# Designing a minibinder against a DUF4145 domain

The binder covered a mostly helical, polar surface of a eukaryotic DUF4145 domain-containing protein. Lysine, arginine, histidine and glutamate side chains lined this site, which also took in the start of one helix and the loop leading into it.

Target sequence: MVIRASKDLEYILEAYLGAQGKGLHEKCTSVQRFIPQPLQKKIRYLATIRNKLVHERDFHHIPDRPRFVESYQIAERDLRAVVAKHGRKPAGQKDDVCRMM

Starting binder, 85 residues: NNEEILQQMAIIIQEVQDFLDKYYNGGDEDEEEQNKAIQDFLDYAIDELDGLLFEAQQEGLEDSELFAQAKAQKQALREIRSQLA

Here is the predicted structure of the unmutated complex.
Amino acid sequence: MVIRASKDLEYILEAYLGAQGKGLHEKCTSVQRFIPQPLQKKIRYLATIRNKLVHERDFHHIPDRPRFVESYQIAERDLRAVVAKHGRKPAGQKDDVCRMM
Amino acid sequence: NNEEILQQMAIIIQEVQDFLDKYYNGGDEDEEEQNKAIQDFLDYAIDELDGLLFEAQQEGLEDSELFAQAKAQKQALREIRSQLA
């Protein structure tokens, strides 16, 4: 769940806003000019939890699962709104034919 | 939460410094598993440093010595990571 949530946000940032970097924090930084501060804080909250789950041996579960789920749902919704305003070009932008088909 | 941010920065800065000391002193490097662990650590540490630098900026801690150290370390790790691609 956490890994999939992080990867979904990373994909949106990378494919539609041109984000760069290996992790979710770096991706946010690379396109932070498009991302309002409240949205960025939510995405980075999710990124920190993901990094702790992968790296810290004593961190075995999400401390506040309802907060995590709510933050993810809001972050995804608001990020898609940002994409609608500023993005629309997935990787390989030379192919415009399959945009909304 | 300024104290918590600075404490977390100090912890990651020390981890990164320990990594850099080992990496540049040329310890026993031989296994493919060890190369994977190096890449995994770099990917984690770069991203964690980026996140902590953001939080520190939000709280007005850009003038701290820890902020300057974290920023420099992030850049150094990114350069190492690019050589391993």

All structures and binding effects described here were computed, and only experiments could confirm them.

The binder's second helix supplied most of the starting interface. Its Y44 lay against target N51 and H55, while its D47 hydrogen-bonded to target N51 and to the backbone of L24, H25 and E26. Further along, binder D50 formed a salt bridge with target R44, and binder F54 rested among target Q37, Q40, K41 and R44. Each step applied a set of edits to the baseline, the best design up to that point.

## Step 1: I5V/E48M

This pair was predicted to improve binding greatly, and it became the baseline. In the binder's second helix, E48 had only grazed target N51, whereas methionine settled against both N51 and K52. A flexible, nonpolar side chain may suit the hydrocarbon stem of that lysine. Binder Y44 also gained a hydrogen bond to target E56. Position 5, in the first helix, made no lasting contact either way, so E48M was the likelier contributor, although it was not tested alone.

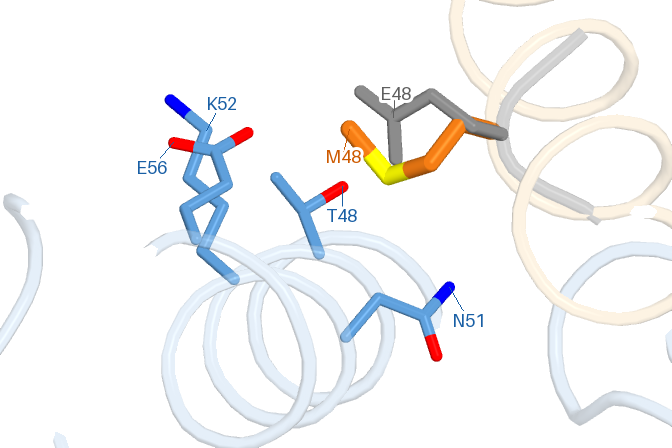
E48M near target N51 and K52, with the old side chain in gray, the new one in orange and target residues in blue. The close-ups each come from a single predicted structure, whose polar contacts are dashed; the description keeps to bonds found in a majority of the models.

## Step 2: D47L/M48D

D47L/M48D was expected to reduce affinity sharply and was discarded. No reliable bound arrangement emerged. Backbone NH groups at the start of a helix lack partners within that helix, and binder D47 was placed to cap those of target L24 to E26. Leucine cannot accept such hydrogen bonds, and M48D also removed the nonpolar contact with target K52.

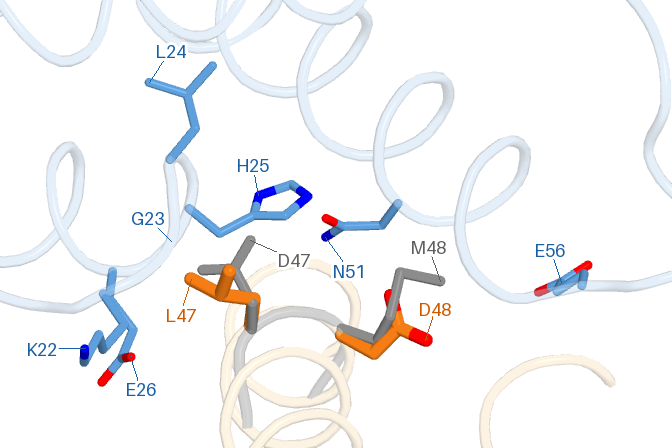
D47L/M48D overlaid on the earlier pose, near target L24, H25, E26 and N51.

## Step 3: M48F/F54Y

These aromatic replacements were computed to be strongly unfavorable and were dropped. Phenylalanine at binder position 48 lost target K52 and merely brushed N51, perhaps because a rigid ring could not follow methionine's path. Binder Y54 hydrogen-bonded to target Q37 but gave up K41, and the bond from binder Y44 to target E56 disappeared.

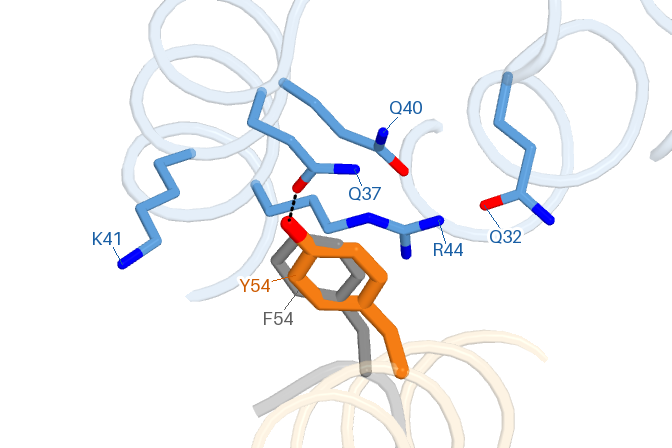
F54Y with target Q37, Q40, K41 and R44.

## Step 4: D40L/D43S/Y44W/G51N

Together, these second-helix edits were predicted to impair binding severely, so the baseline stood. With no dependable complex to inspect, only the old contacts offered clues. Tryptophan lacks the hydroxyl that binder Y44 could offer target E56, and asparagine added bulk where binder G51 lay near target H25 and R44. Binder D40 and D43, near target H55 and K22 respectively, changed too, leaving the cause unresolved.

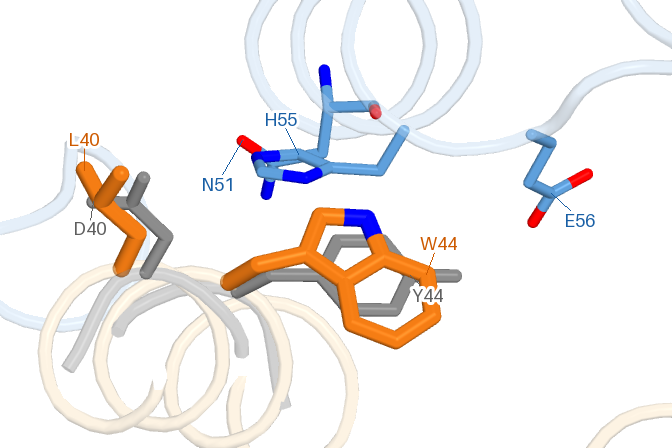
Y44W and D40L superimposed on the earlier pose, beside target N51, H55 and E56.

## Step 5: D43N/Q57K

D43N/Q57K was expected to enhance affinity and was carried forward. Binder N43 lay against target K22 as the aspartate had, while position 57 stayed off the target. The visible change involved the binder's third helix: R81 now nestled against target K22 and took over from binder R78 in the salt bridge to target E26. This rearrangement may have helped, but neither edit could be credited separately.

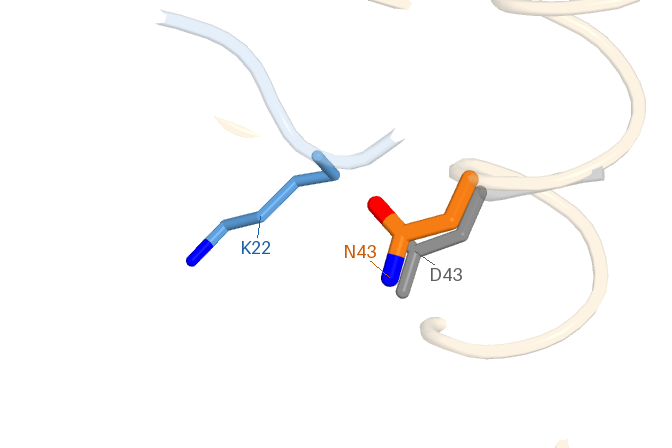
D43N next to target K22.

## Step 6: N1S/E15K/D21A/A37K

This set was computed to be favorable and became the next baseline. Of the edited binder residues, only K15 in the first helix reached the target, lightly touching E56, and binder Y44 now also leaned against that glutamate. Replacing a negative charge with a positive one near E56 plausibly helped, though such small contact changes did not fully explain the gain.

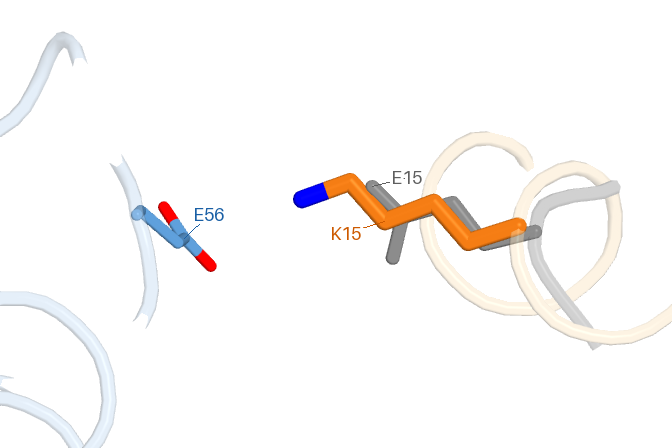
E15K and target E56.

## Step 7: D50F/S64H

Predicted binding was essentially unchanged by D50F/S64H, and the baseline was retained. Binder D50 had hydrogen-bonded to target T29 and paired with target R44. Phenylalanine instead lay across target H25, E26 and T29, and binder R78 regained its salt bridge to E26. These contacts may have offset the lost polar ones. Binder position 64, in a loop, stayed clear of the target.

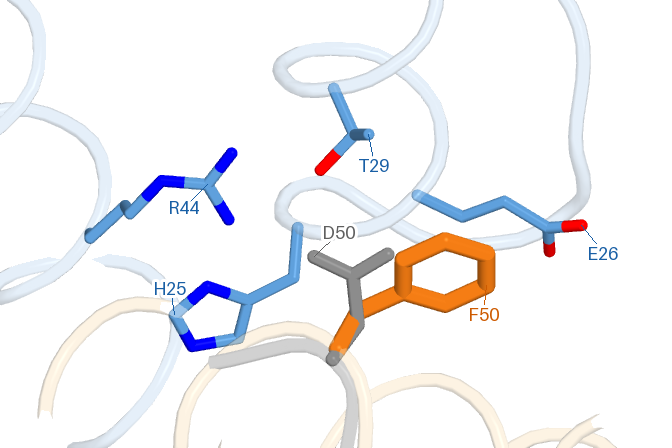
D50F among target H25, E26, T29 and R44.

## Step 8: D40E/D47E

Lengthening these aspartates was predicted to impair binding greatly, and neither edit was kept. Binder E47 preserved the contacts of D47, including the backbone hydrogen bonds, while E40 lost a faint contact with target H55. Elsewhere, binder Y44 separated from target E56, and binder Q8 lost the baseline's hydrogen bond to target K52. The extra methylene at 47 may have maintained the cap at the cost of displacing the binder.

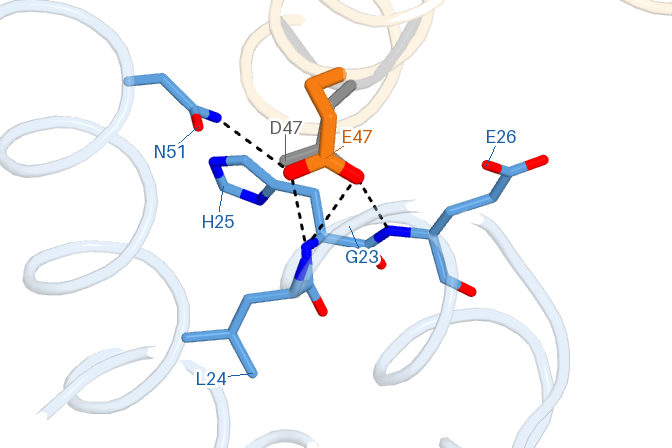
D47E with target G23, L24, H25, E26 and N51.

## Step 9: Y44H/D47Q/D50Q/F54Q

A large drop in affinity was expected for this combination, which was rejected. It yielded no credible binding pose. The binder had simultaneously lost the tyrosine reaching target E56, the carboxylate capping the target helix, the salt bridge to target R44 and the ring beside target K41, so no single edit could be blamed.

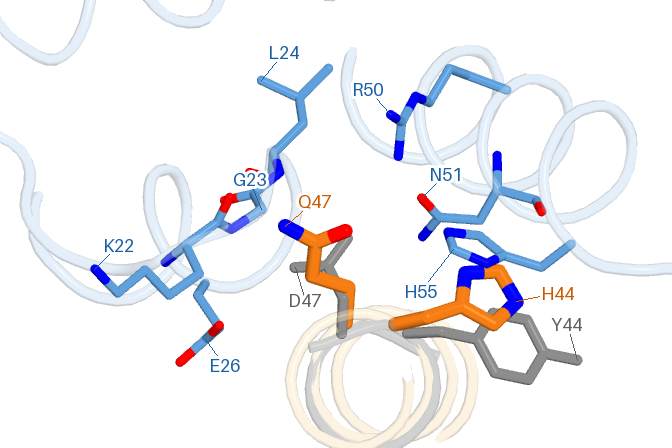
D47Q and Y44H placed on the earlier pose, near target L24, E26, N51 and H55.

## Step 10: D18Q/D50F

This pair was computed to be about neutral and was not adopted. Binder position 18, in the first helix, made no stable contact. Binder F50 again covered target H25, E26 and T29, and binder R78 again paired with E26. A similar result with a different companion edit suggested that the salt bridge to target R44 was replaceable.

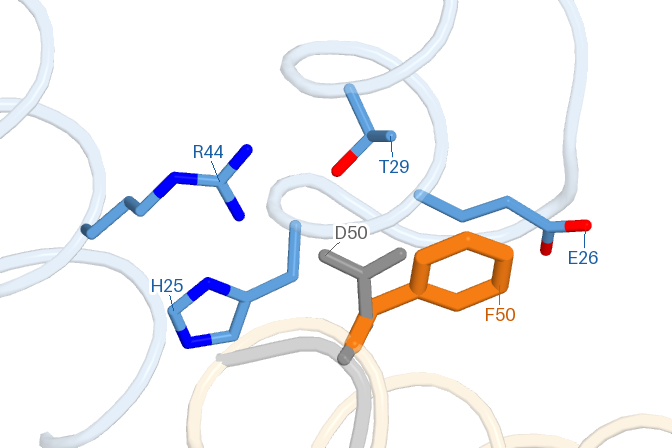
D50F beside target H25, E26, T29 and R44.

## Step 11: I11K/D28G

I11K/D28G was expected to leave affinity about the same, so the baseline stayed. In the binder's first helix, I11 had not engaged the target, whereas lysine formed salt bridges with target E56 and D58. Binder loop position 28 remained out of contact. Exposed ion pairs often gain little over interacting with water, which may explain why the new ones brought no clear benefit.

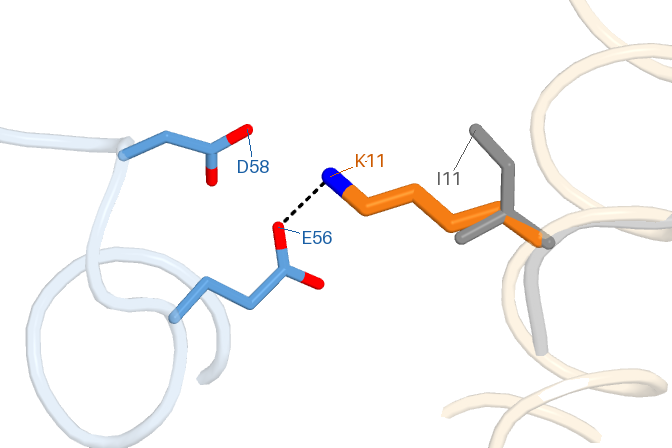
I11K with target E56 and D58.

## Step 12: K15R/I46V/F54H/R81K

These edits were predicted to impair binding and were set aside. Binder R15 gained a salt bridge to target E56, and binder V46 still touched target E26. However, binder H54 kept only target R44 from the phenylalanine's neighbors, and binder K81 lost the salt bridge to E26 and most of the contact with target K22. Those losses probably outweighed the gain.

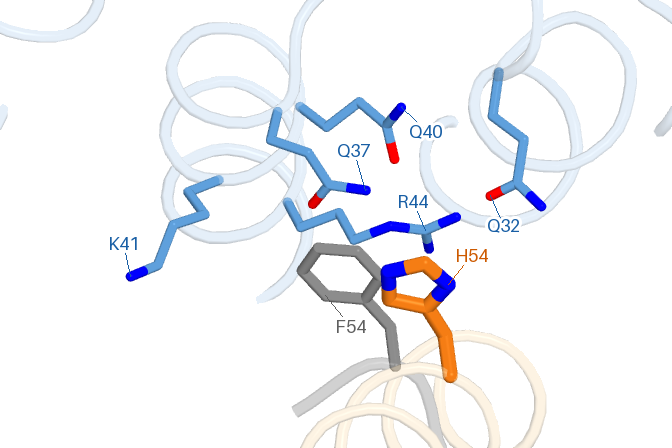
F54H near target Q37, Q40, K41 and R44.

## Step 13: K15L/D50N

K15L/D50N was computed to be highly unfavorable and was not kept. Binder L15 no longer reached target E56. Binder N50 retained the hydrogen bond to target T29 but lost the salt bridge to R44. Because phenylalanine had been tolerated there, charge loss alone was an insufficient explanation. Asparagine may have lacked the ring's compensating surface, or K15L may have mattered, since binder Q8 in the same helix also lost its bond to target K52.

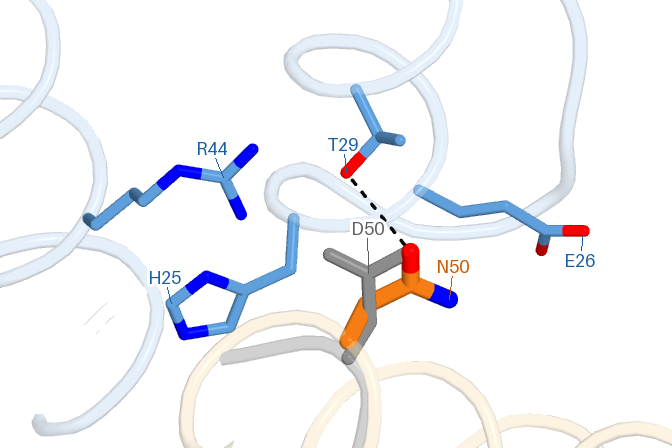
D50N among target H25, E26, T29 and R44.

## Step 14: D47R/R78Y

Binding was predicted to be heavily impaired by D47R/R78Y, and the baseline held. The binder found no convincing placement. Arginine at 47 might seem to complement nearby target E26, but it is a long hydrogen-bond donor, ill suited to backbone NH groups that need an acceptor. Binder R78 had only skimmed E26, making D47R the likelier cause.

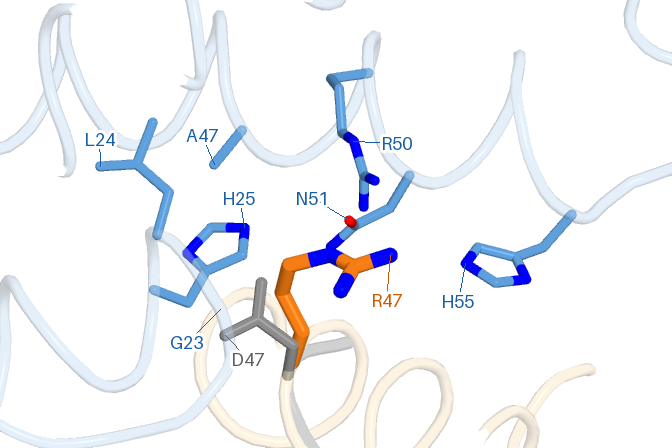
D47R overlaid on the earlier pose, near target G23, L24, H25 and N51.

## Step 15: N43D/D47E/M48Q/Q58Y

This set was expected to reduce affinity greatly and was discarded. Binder E47 still bound the target backbone but lost its hydrogen bond to target N51. Binder Q48 bonded to N51 instead, abandoning target K52. With aspartate restored at binder position 43, binder R81 left target K22 and E26, mirroring step 5. Binder Y58 added contact with target Q37, evidently too little to compensate.

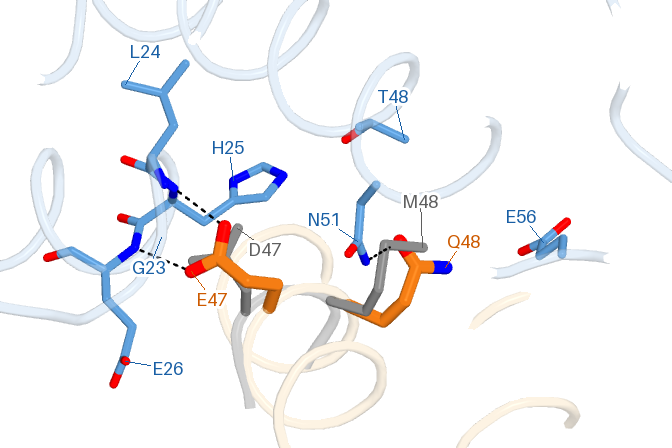
D47E and M48Q with target L24, H25, E26 and N51.

## Step 16: D40I/D47I

The isoleucine pair was computed to be very unfavorable and was rejected, with no trustworthy complex obtained. Binder D40 had been peripheral, only grazing target H55. Isoleucine at binder position 47, like leucine, offered no acceptor to the target's backbone NH groups, and this was the more plausible problem.

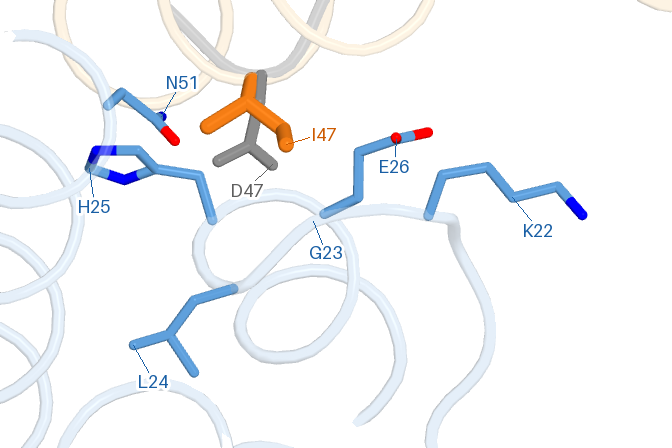
D47I superimposed on the earlier pose, beside target L24, H25, E26 and N51.

## Step 17: I46Y/F54N

I46Y/F54N was predicted to impair binding drastically, and the baseline remained. The binder adopted a different pose, in which neither new side chain held a steady contact. Binder I46 had rested on target E26, and binder F54 on target Q37, Q40, K41 and R44. Small, polar asparagine probably could not replace the broad ring, though tyrosine's bulk may also have contributed.

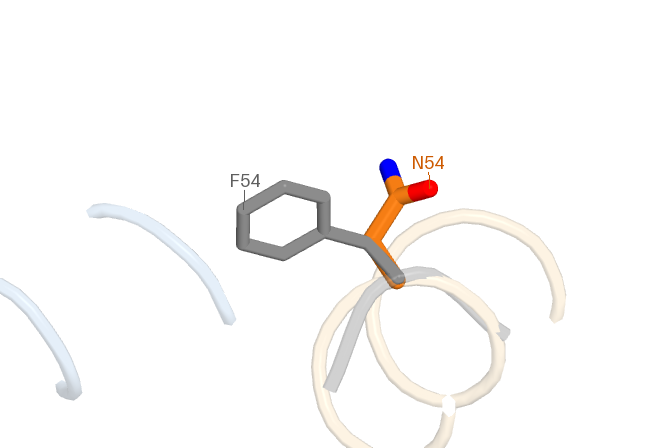
F54N with the old binder laid onto the new pose, where no target residue is close enough to be drawn.

## Step 18: G51T/R81K

A steep loss of affinity was expected from G51T/R81K, which was also dropped. No well-defined complex formed. Binder G51 had sat close to target H25 and R44, where a branched threonine may not fit. R81K could have weakened the hold on target K22 and E26, but a complex had survived that edit in step 12, pointing toward crowding at binder position 51.

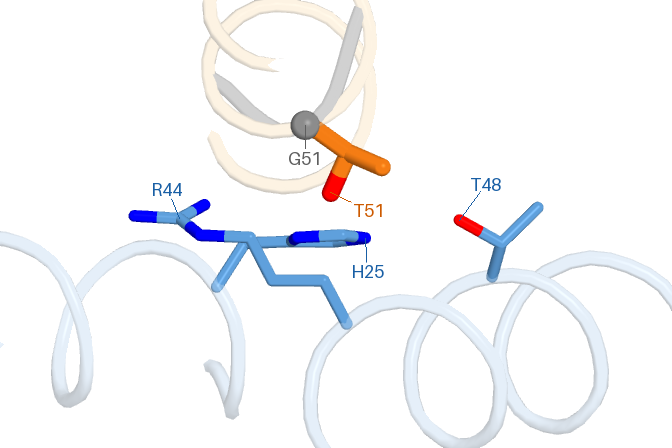
G51T placed on the earlier pose, near target H25, R44 and T48.

## The final design

The best design came from step 6 and carried N1S/I5V/E15K/D21A/A37K/D43N/E48M/Q57K. It was predicted to bind far better than the starting binder, with a confidently modelled interface.

Final sequence: SNEEVLQQMAIIIQKVQDFLAKYYNGGDEDEEEQNKKIQDFLNYAIDMLDGLLFEAKQEGLEDSELFAQAKAQKQALREIRSQLA

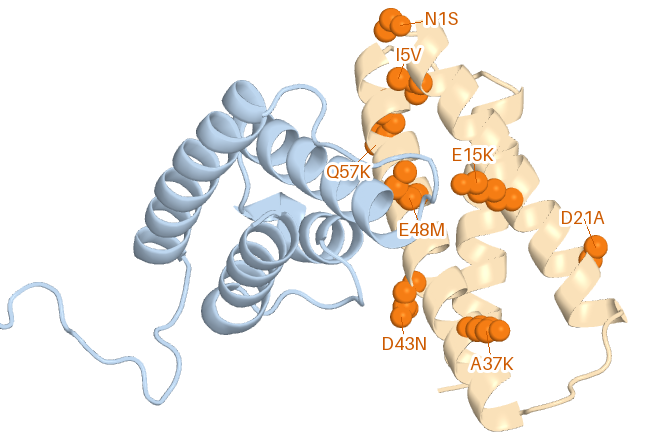
The final complex, with the target in pale blue, the binder in pale orange and side chains that differ from the start as orange spheres.

## What this target wants from a binder

The predictions favored a helix presenting a short carboxylate, D47, to the backbone of target L24 to E26. Every variant that replaced it fared far worse, even with glutamate, although each also carried other edits.

Around that anchor, they favored flexible, nonpolar M48 against target N51 and K52, the ring of F54 against target Q37, Q40, K41 and R44, and Y44 reaching target H55 and E56. Binder position 51 appeared to need glycine's small size, while position 50 accepted aspartate or phenylalanine. At the edges, the preferred design placed N43 and R81 by target K22, with R81 also pairing with target E26, and K15 near target E56.

The predictions argued against longer, nonpolar or positive residues at binder position 47, more polar replacements for F54, and added bulk at 51. Extra salt bridges near target E56 brought no clear computed gain, so preserving the central fit came first.